Reading a nanobody against a kinase surface, one swap at a time

The surface in question is a stretch of strands rich in methionine, with a proline and a threonine close by, basic arginine and lysine side chains along one side, and a helix that offers a lone glutamate. It belongs to 4-diphosphocytidyl-2-C-methyl-D-erythritol kinase from Aurantimonas, and the chain shown may be only one domain of it. The binder is a nanobody, which reaches its target mainly through three loops, CDR1, CDR2 and CDR3. Poses and rankings here all come from computer prediction; nothing was measured in a laboratory.

Target sequence: MGAAAAPISGRKPFRGMAPKGYRLRMMEPGEAEALLAIRHAAAKPGAQPLAMAEFIRLLLAHEVYVAVAKREDRAVGYAVAGGQGPIYWLVEHNVAPDHRGRGVGTALLDAVTRRARWFGHRTLALAGPVGQDGDASFFRHCGFMPMSRAELPLRPDRDPPPETPVVAATVMVKRL
Starting nanobody: EVQLVESGGGLVQAGGSLRLSCVASGITISNDILAWYRQPPGNERDWVATISRTSTFYADSVKGRFTVSRDNAKNTLYLQMNSLEPEDTATYYCWDFDTSIWGQGTLVTVSS

Predicted structure:
């Protein structure tokens, strides 16, 4: 996770990768403050705040996908994901409010999905609300369905627990 | 080979009811995670309902109107659809989580 991953953005602007005006890439060093600002801007009232030190730990333990607005040359969305055996867990998925409804969230999810397939994971899963916007309809329209966590195809002797614990009894999943 | 075959679709007036069936062959569905999806005309496939060994789940748009169930003796998944609305018009598919197999779909048309 600490080594720079191969970029998945910055190529052709749109072939189902990024919408016009945006590019996708992996997180670069020094971006935690900008991403935390996106997290705070996307937060719903009553959302649990996350201290910078905890956020950095989260980012360092996972693969971090970043959406960049080309005109502003700045991050406007991100996703945090990591594997556990056959499961690739999407832990966070946030888009700055003034960039919503433009396909950025879908592009981030597509990047996560492609990486999950590349790593050989068979299932993409959310542990619960992964973004501060709280609207689950986006993920349902992307093909996710609820499932009991106890029914996930995990082997405790082979699939060590994920870095971010999954505490919800019901998860959202998409078969790959 | 594994197959899922949906049936029971048709034309129905708003407020009416239909029961869809999905008959499985090549697998035994008794403990499988099975789902219903629907694809409205010109739109993407949306999740509708899931049944597992222990639980059922429903999309908010169908809660209280649709009921998913299975009959293990007949190796069949059902979707009981009540209080149908024009927005329920779609091709309905059953889907098995473990095999990732889709059925061929059955068309439901709800007229106003």
């Amino acid at each position: 996770m600490g080594a720079a991953a191969a970029p998945i953005s910055g190529r052709k602007p749109f072939r189902g990768m990024a919408p016009k005006g945006y590019r996708l890439r992996m997180m670069e060093p020094g971006e935690a403050e900008a991403l935390l600002a996106i997290r705070h801007a996307a937060a719903k009232p009553g959302a649990q705040p996350l201290a910078m030190a905890e956020f950095i730990r989260l980012l360092l333990a996972h693969e971090v996908y970043v959406a960049v607005a080309k005109r502003e040359d700045r991050a406007v969305g991100y996703a945090v994901a990591g594997g556990q055996g056959p499961i690739y867990w999407l832990v966070e998925h946030n888009v700055a409010p003034d960039h919503r409804g433009r396909g950025v969230g879908t592009a981030l999810l597509d990047a996560v999905t492609r990486r999950a397939r590349w790593f050989g994971h068979r299932t993409l899963a959310l542990a619960g609300p992964v973004g501060q916007d709280g609207d689950a309809s986006f993920f349902r329209h992307c093909g996710f369905m609820p499932m009991s966590r106890a029914e996930l195809p995990l082997r405790p002797d082979r699939d060590p627990p994920p870095e971010t614990p999954v505490v919800a009894a019901t998860v959202m999943v998409k078969r790959l | 080979e594994v197959q899922l075959v949906e049936s029971g679709g048709g034309l129905v007036q708003a407020g009416g009811s239909l029961r869809l069936s999905c008959v499985a062959s090549g697998i035994t569905i008794s403990n499988d995670i099975l789902a219903w999806y629907r694809q409205p005309p010109g739109n993407e496939r949306d999740w509708v309902a899931t049944i597992s060994r222990t639980s059922t789940f429903y999309a908010d748009s169908v809660k209280g109107r649709f009921t998913v169930s299975r009959d293990n003796a007949k190796n069949t998944l059902y979707l009981q659809m009540n209080s149908l609305e024009p927005e329920d018009t779609a091709t309905y598919y059953c889907w098995d989580f473990d095999t990732s197999i889709w059925g061929q779909g059955t068309l439901v048309t709800v007229s106003s």

Residues are numbered sequentially along each chain. The starting design is the first reference, and each design is compared with the reference of the moment. The model does not place the starting design firmly on the target, so its contacts cannot be read with confidence.

1. What happens when two CDR2 residues change together, T50D+F57S? The first swap puts an acid where there was a small hydroxyl, and the second trades a large aromatic ring for another small hydroxyl. What the old residues touch is unclear. The pair is predicted to be deleterious, and the reference stays. The new design has no dependable pose either, so the contacts explain nothing; losing the greasy ring of F57 may contribute, but the two swaps cannot be separated.

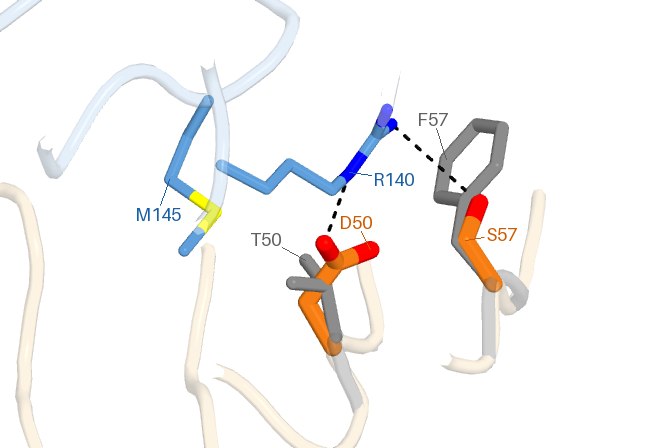
Close-up of T50D+F57S, with the old binder laid onto the new pose, showing the old side chains in gray, the new ones in orange and the target's R140 and M145 in blue. The close-ups each come from a single predicted structure, whose polar contacts are dashed; the text counts only contacts that most of the models share.

2. Does a ring help at position 52 of CDR2? S52H replaces a small hydroxyl side chain with a bulkier imidazole, again from a reference whose contacts are uncertain. This design is expected to be a weaker binder, and the swap is dropped. With no trustworthy pose before or after, the reason stays open.

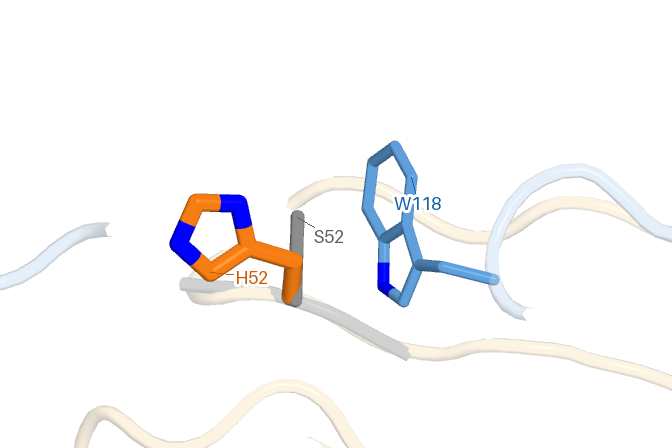
Close-up of S52H, with the old binder laid onto the new pose and the target's W118 drawn.

3. Can the tip of CDR3 carry an acid? F97E exchanges an aromatic ring for a negative charge, at a position whose partners are not yet settled. The swap is predicted to destabilize the complex, so F97 stays in the reference. No reliable contacts appear, though the loss of a large greasy side chain is a plausible cause.

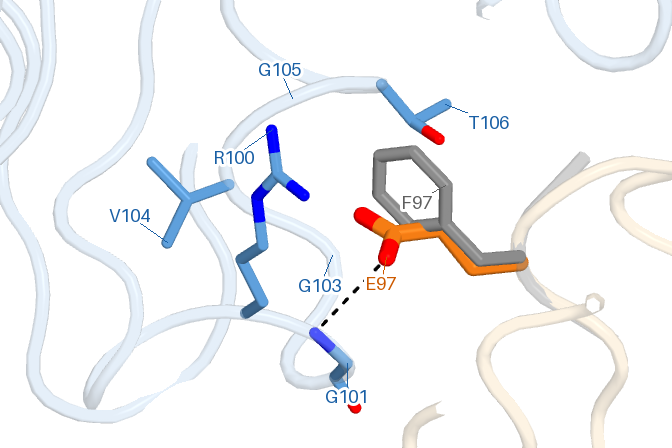
Close-up of F97E, with the old binder laid onto the new pose and the target's R100, G101, G103, V104, G105 and T106 drawn.

4. If a charge is one extreme, what about a residue that stays greasy but has no ring? F97L tests that at the same CDR3 position, where the old contacts are still unclear. It too is predicted to be deleterious, and the reference is unchanged. The pose remains uncertain; perhaps the flat aromatic ring matters here as well as greasiness.

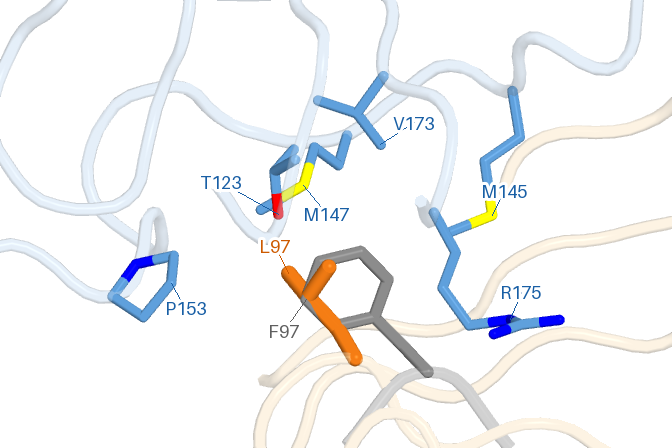
Close-up of F97L, with the target's T123, M145, M147, P153, V173 and R175 drawn.

5. And a larger ring? F97W keeps position 97 aromatic and widens its surface, starting from the same unsettled contacts. The design is expected to be a stronger binder, and W97 enters the reference. The model now gives a readable interface: W97 lies against the target's T123, M145, M147, V173, K174 and R175, and its backbone hydrogen-bonds to R175. A broad aromatic side chain probably suits this mix of methionines and long basic side chains.

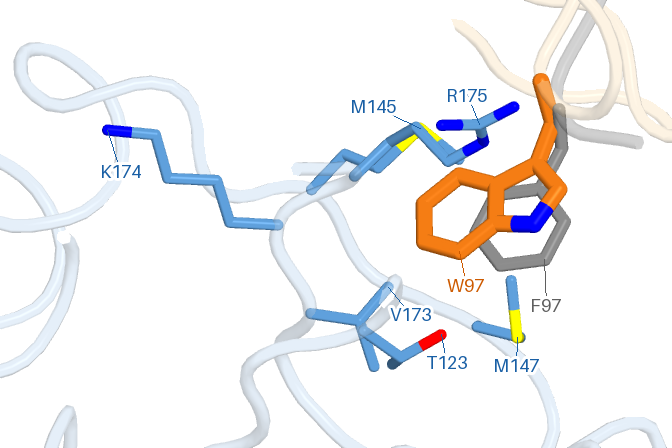
Close-up of F97W, with the target's T123, M145, M147, V173, K174 and R175 drawn.

6. How do three swaps across all three loops fare, I33V+S52K+W95E? In the reference, I33 in CDR1 rests on the target's M147, S52 in CDR2 hydrogen-bonds to E151, and W95 in CDR3 covers M145 and R175. Together the swaps are predicted to destabilize the complex severely, and none is kept. The confident placement disappears. Replacing the ring of W95 with an acid likely costs greasy contact with M145, but no single swap can be blamed.

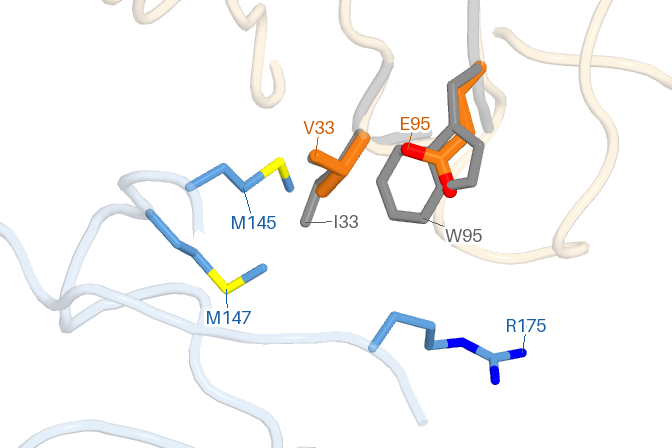
Close-up of I33V and W95E, with the variant laid onto the earlier design's pose and the target's M145, M147 and R175 drawn.

7. Is tryptophan special at position 97, or will another aromatic do? W97Y replaces the side chain that spans T123, M145, M147, V173, K174 and R175. The swap is predicted to be neutral, and the reference keeps W97. Y97 hydrogen-bonds to the target's T123, touches M147 and R175, and retains the backbone hydrogen bond to R175. The added polar contact may make up for the smaller ring.

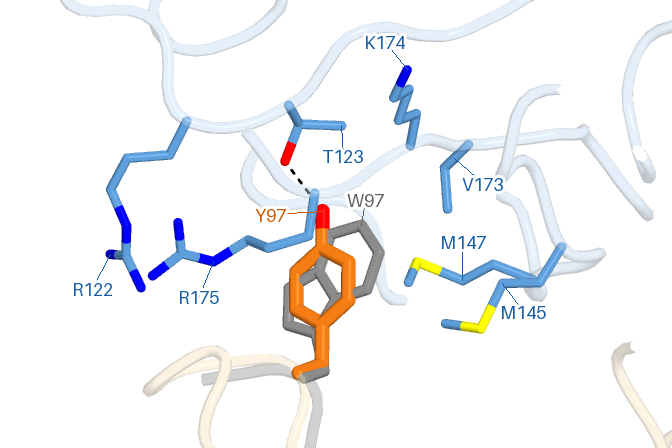
Close-up of W97Y, with the target's R122, T123, M145, M147, V173, K174 and R175 drawn.

8. What if CDR1 gains a ring while CDR3 loses one, as in I33F+W97S+D98E? The old I33 sits on the target's M147, W97 makes its broad set of contacts, and the backbone of D98 hydrogen-bonds to R175. The combination comes out about level with the reference, a predicted neutral result, and is not carried forward. The pose, however, is a different one. The binder's F33 now meets the target's E33, L36, A37, H40 and M52, S97 bonds backbone to backbone with M52, and E98 only grazes M52. This result therefore says little about those residues at the original site.

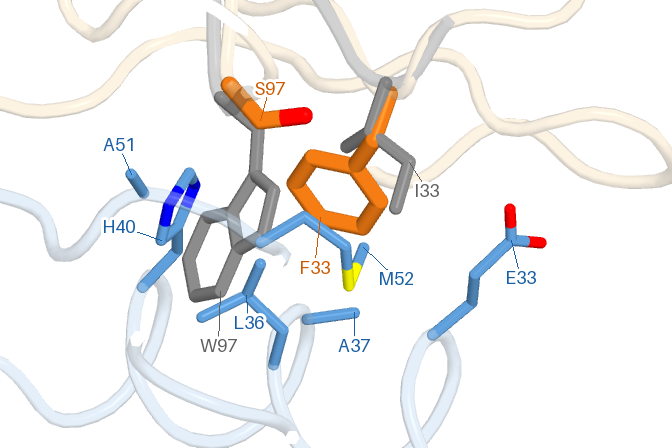
Close-up of I33F and W97S, with the old binder laid onto the new pose and the target's E33, L36, A37, H40, A51 and M52 drawn.

9. Now that the reference has a readable interface, how does S52H look? The old S52 hydrogen-bonds to the target's E151. The design is predicted to be a much weaker binder, and S52 remains. Its confident pose is lost, so no new contacts can be named; the bulkier imidazole may not fit where the small serine does.

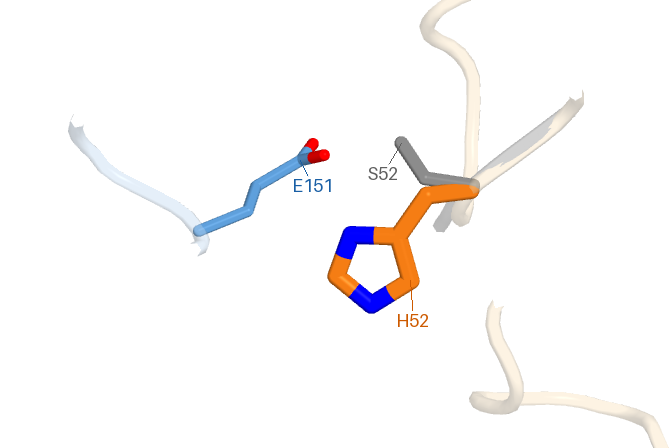
Close-up of S52H, with the target's E151 drawn.

10. Can a single hydroxyl matter? S100A removes one from CDR3, where S100 makes only slight contact with the target's R175. The swap is predicted to be beneficial, and A100 joins the reference. A100 sits more fully against R175, perhaps because a small nonpolar group suits the carbon chain of the arginine.

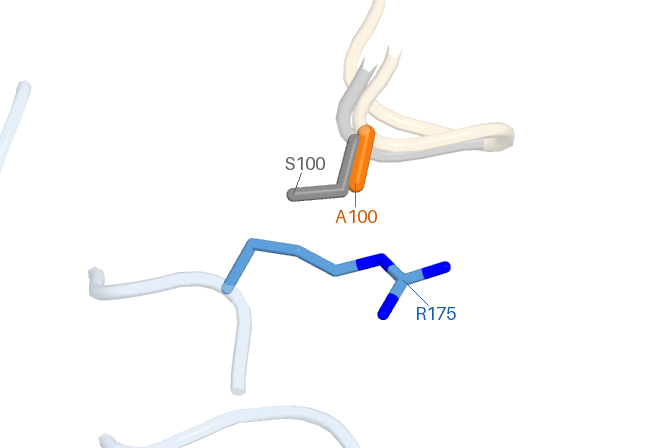
Close-up of S100A, with the target's R175 drawn.

11. What does position 97 do when it alone is cut back? W97S removes the ring that covers T123, M145, M147, V173, K174 and R175. The complex is predicted to be strongly destabilized, and W97 stays. The model no longer finds a firm pose, which fits the loss of so much greasy surface.

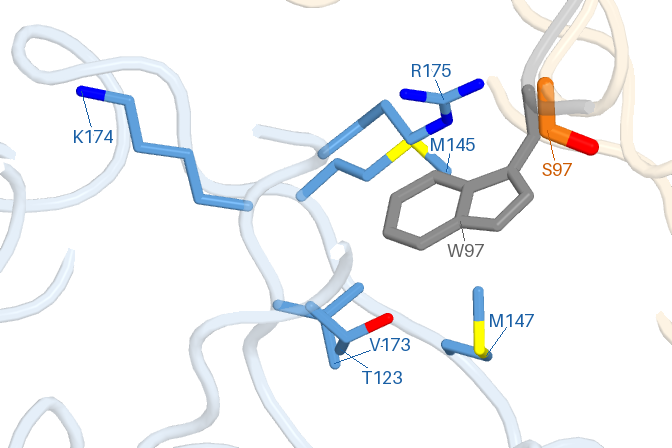
Close-up of W97S, with the variant laid onto the earlier design's pose and the target's T123, M145, M147, V173, K174 and R175 drawn.

12. Would an acid serve at position 52? S52E puts one where serine hydrogen-bonds to the target's E151. The swap is predicted to be highly deleterious, and the reference stands. The pose becomes unreliable; two negative charges facing each other would probably repel.

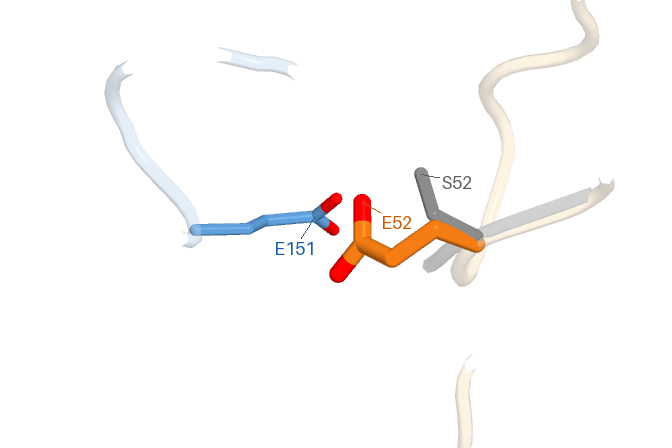
Close-up of S52E, with the variant laid onto the earlier design's pose and the target's E151 drawn.

13. Can greasy side chains be trimmed without losing their character? I33V+F57I does so in CDR1 and CDR2. I33 rests on M147, while F57 covers P146, M147, S148 and T170. This design is expected to be a far stronger binder, and both swaps are carried forward. V33 touches M147 and E151, and I57 keeps P146 and M147 but gives up S148 and T170. Elsewhere, the side chain of T50 gains a hydrogen bond to the backbone of P146, and S52 now also rests against E151. Smaller side chains may let the loops settle better, though the two swaps' shares are unknown.

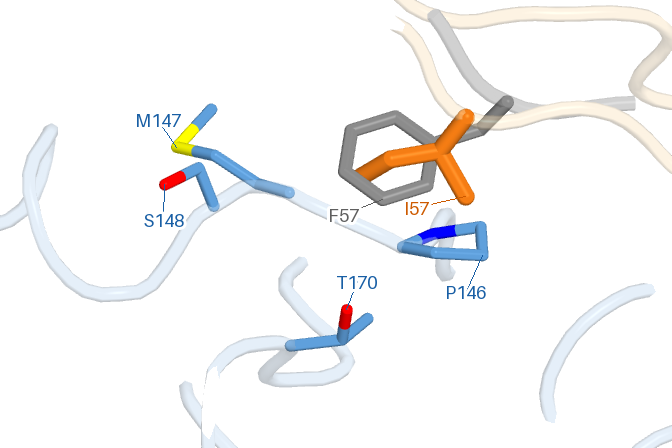
Close-up of F57I, with the target's P146, M147, S148 and T170 drawn.

14. What follows from I57L+W97R+A100S? In the reference, I57 sits on P146 and M147, W97 spans its six target residues, and A100 lies on R175. The trio is predicted to destabilize the complex greatly, and all three swaps are rejected. No firm pose remains. R97 would bring a positive charge near the target's K174 and R175, a likely source of repulsion, but the swaps are not tested apart.

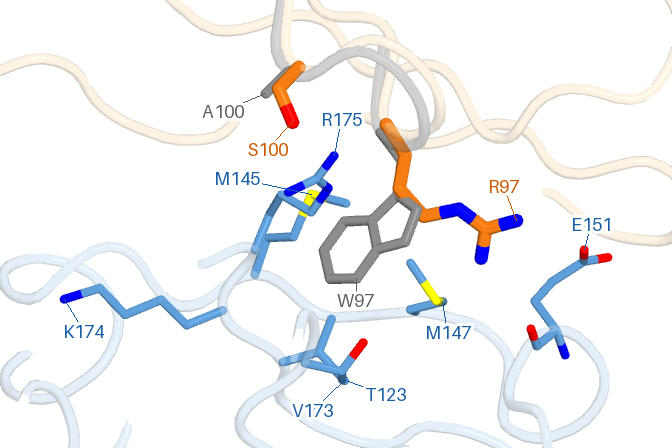
Close-up of W97R and A100S, with the variant laid onto the earlier design's pose and the target's T123, M145, M147, E151, V173, K174 and R175 drawn.

15. Can CDR2 be greasier at one position and more polar at another? T54I+I57H tries it. T54 only brushes S148, A150 and E151, while I57 covers P146 and M147. The result is predicted to be far worse than the reference, which stays. I54 does gain fuller contact with A150 and E151, but H57 touches P146 and T170 instead of M147, and T50 loses its hydrogen bond to P146. A polar imidazole is probably a poorer match for this greasy spot, although T54I may share the cost.

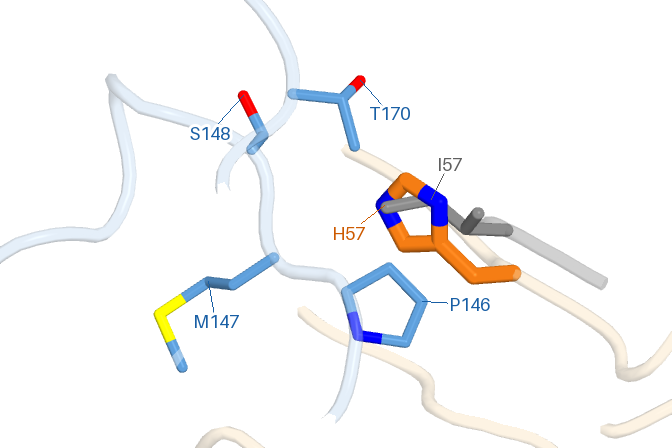
Close-up of I57H, with the target's P146, M147, S148 and T170 drawn.

16. What do N31R+D32N+T54S change? N31 and D32, both in CDR1, have no steady contact with the target, and T54 in CDR2 only skims S148, A150 and E151. The combination is predicted to stabilize the complex, and all three swaps enter the reference. R31 and N32 still lack steady contacts, whereas S54 hydrogen-bonds to E151. That new bond is a reasonable explanation, but the CDR1 swaps could contribute too.

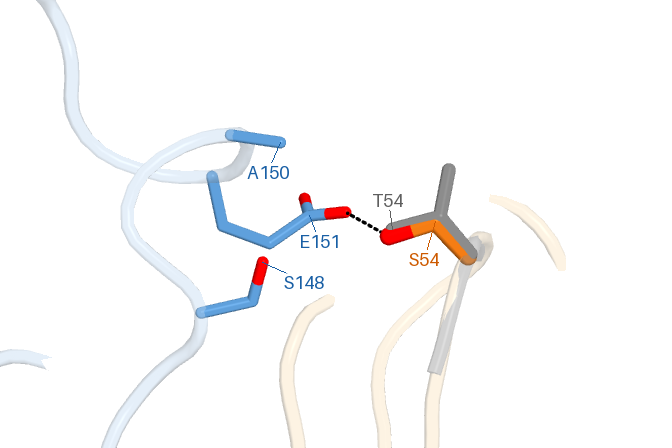
Close-up of T54S, with the target's S148, A150 and E151 drawn.

17. Does CDR2 tolerate T50D+I57L? The side chain of T50 hydrogen-bonds to the backbone of P146, and I57 rests on P146 and M147. The pair is predicted to be severely deleterious, and neither swap is kept. The confident pose is gone. A charged acid in place of a neutral hydroxyl may be costly beside such greasy neighbors, but L57 could also be responsible.

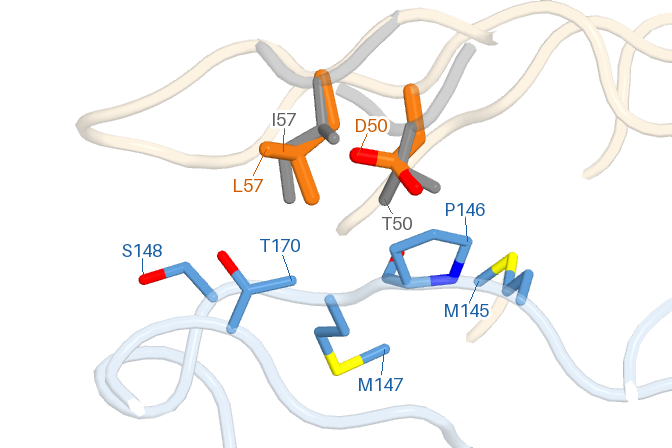
Close-up of T50D+I57L, with the variant laid onto the earlier design's pose and the target's M145, P146, M147, S148 and T170 drawn.

The best design overall is therefore the one from the sixteenth paragraph, which carries N31R, D32N, I33V, T54S, F57I, F97W and S100A relative to the start. It is predicted to be a far stronger binder than the starting design, with a confident modelled interface.

Final nanobody: EVQLVESGGGLVQAGGSLRLSCVASGITISRNVLAWYRQPPGNERDWVATISRSSTIYADSVKGRFTVSRDNAKNTLYLQMNSLEPEDTATYYCWDWDTAIWGQGTLVTVSS

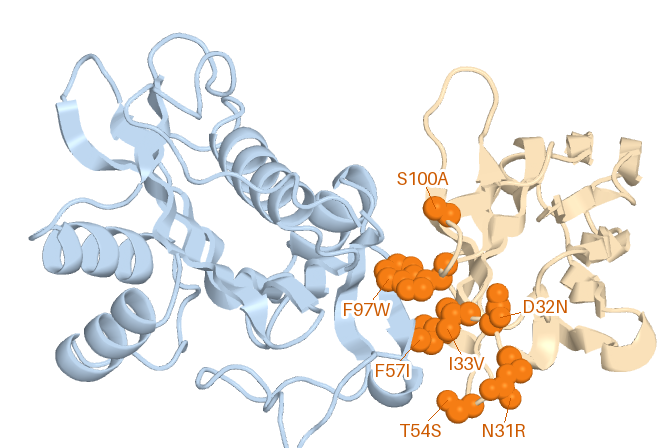
The whole final complex, with the target in pale blue, the binder in pale orange and the side chains that differ from the start as orange spheres.

What does this target want from a binder? The predictions favor a large aromatic side chain at position 97, against the methionines and basic residues of the strands. Tryptophan does best there and tyrosine about matches it, while serine alone is very costly. W95 and the framework's W47 add aromatic cover over M145, and A100 offers R175 a small nonpolar contact. In CDR2, a small serine at 52 is favored beside E151: histidine and glutamate each fare badly alone, and lysine fails in company. S54 also bonds to E151, and T50 holds the backbone of P146. Compact, branched, greasy residues look suitable at 33 and 57, though V33 and I57 arrived together. Leucine and histidine at 57 appear only in losing combinations, so the doubt about them remains. Above all, the predictions advise against acids at 52 and 97, and probably at 50 and 95, where they were tried only alongside other swaps.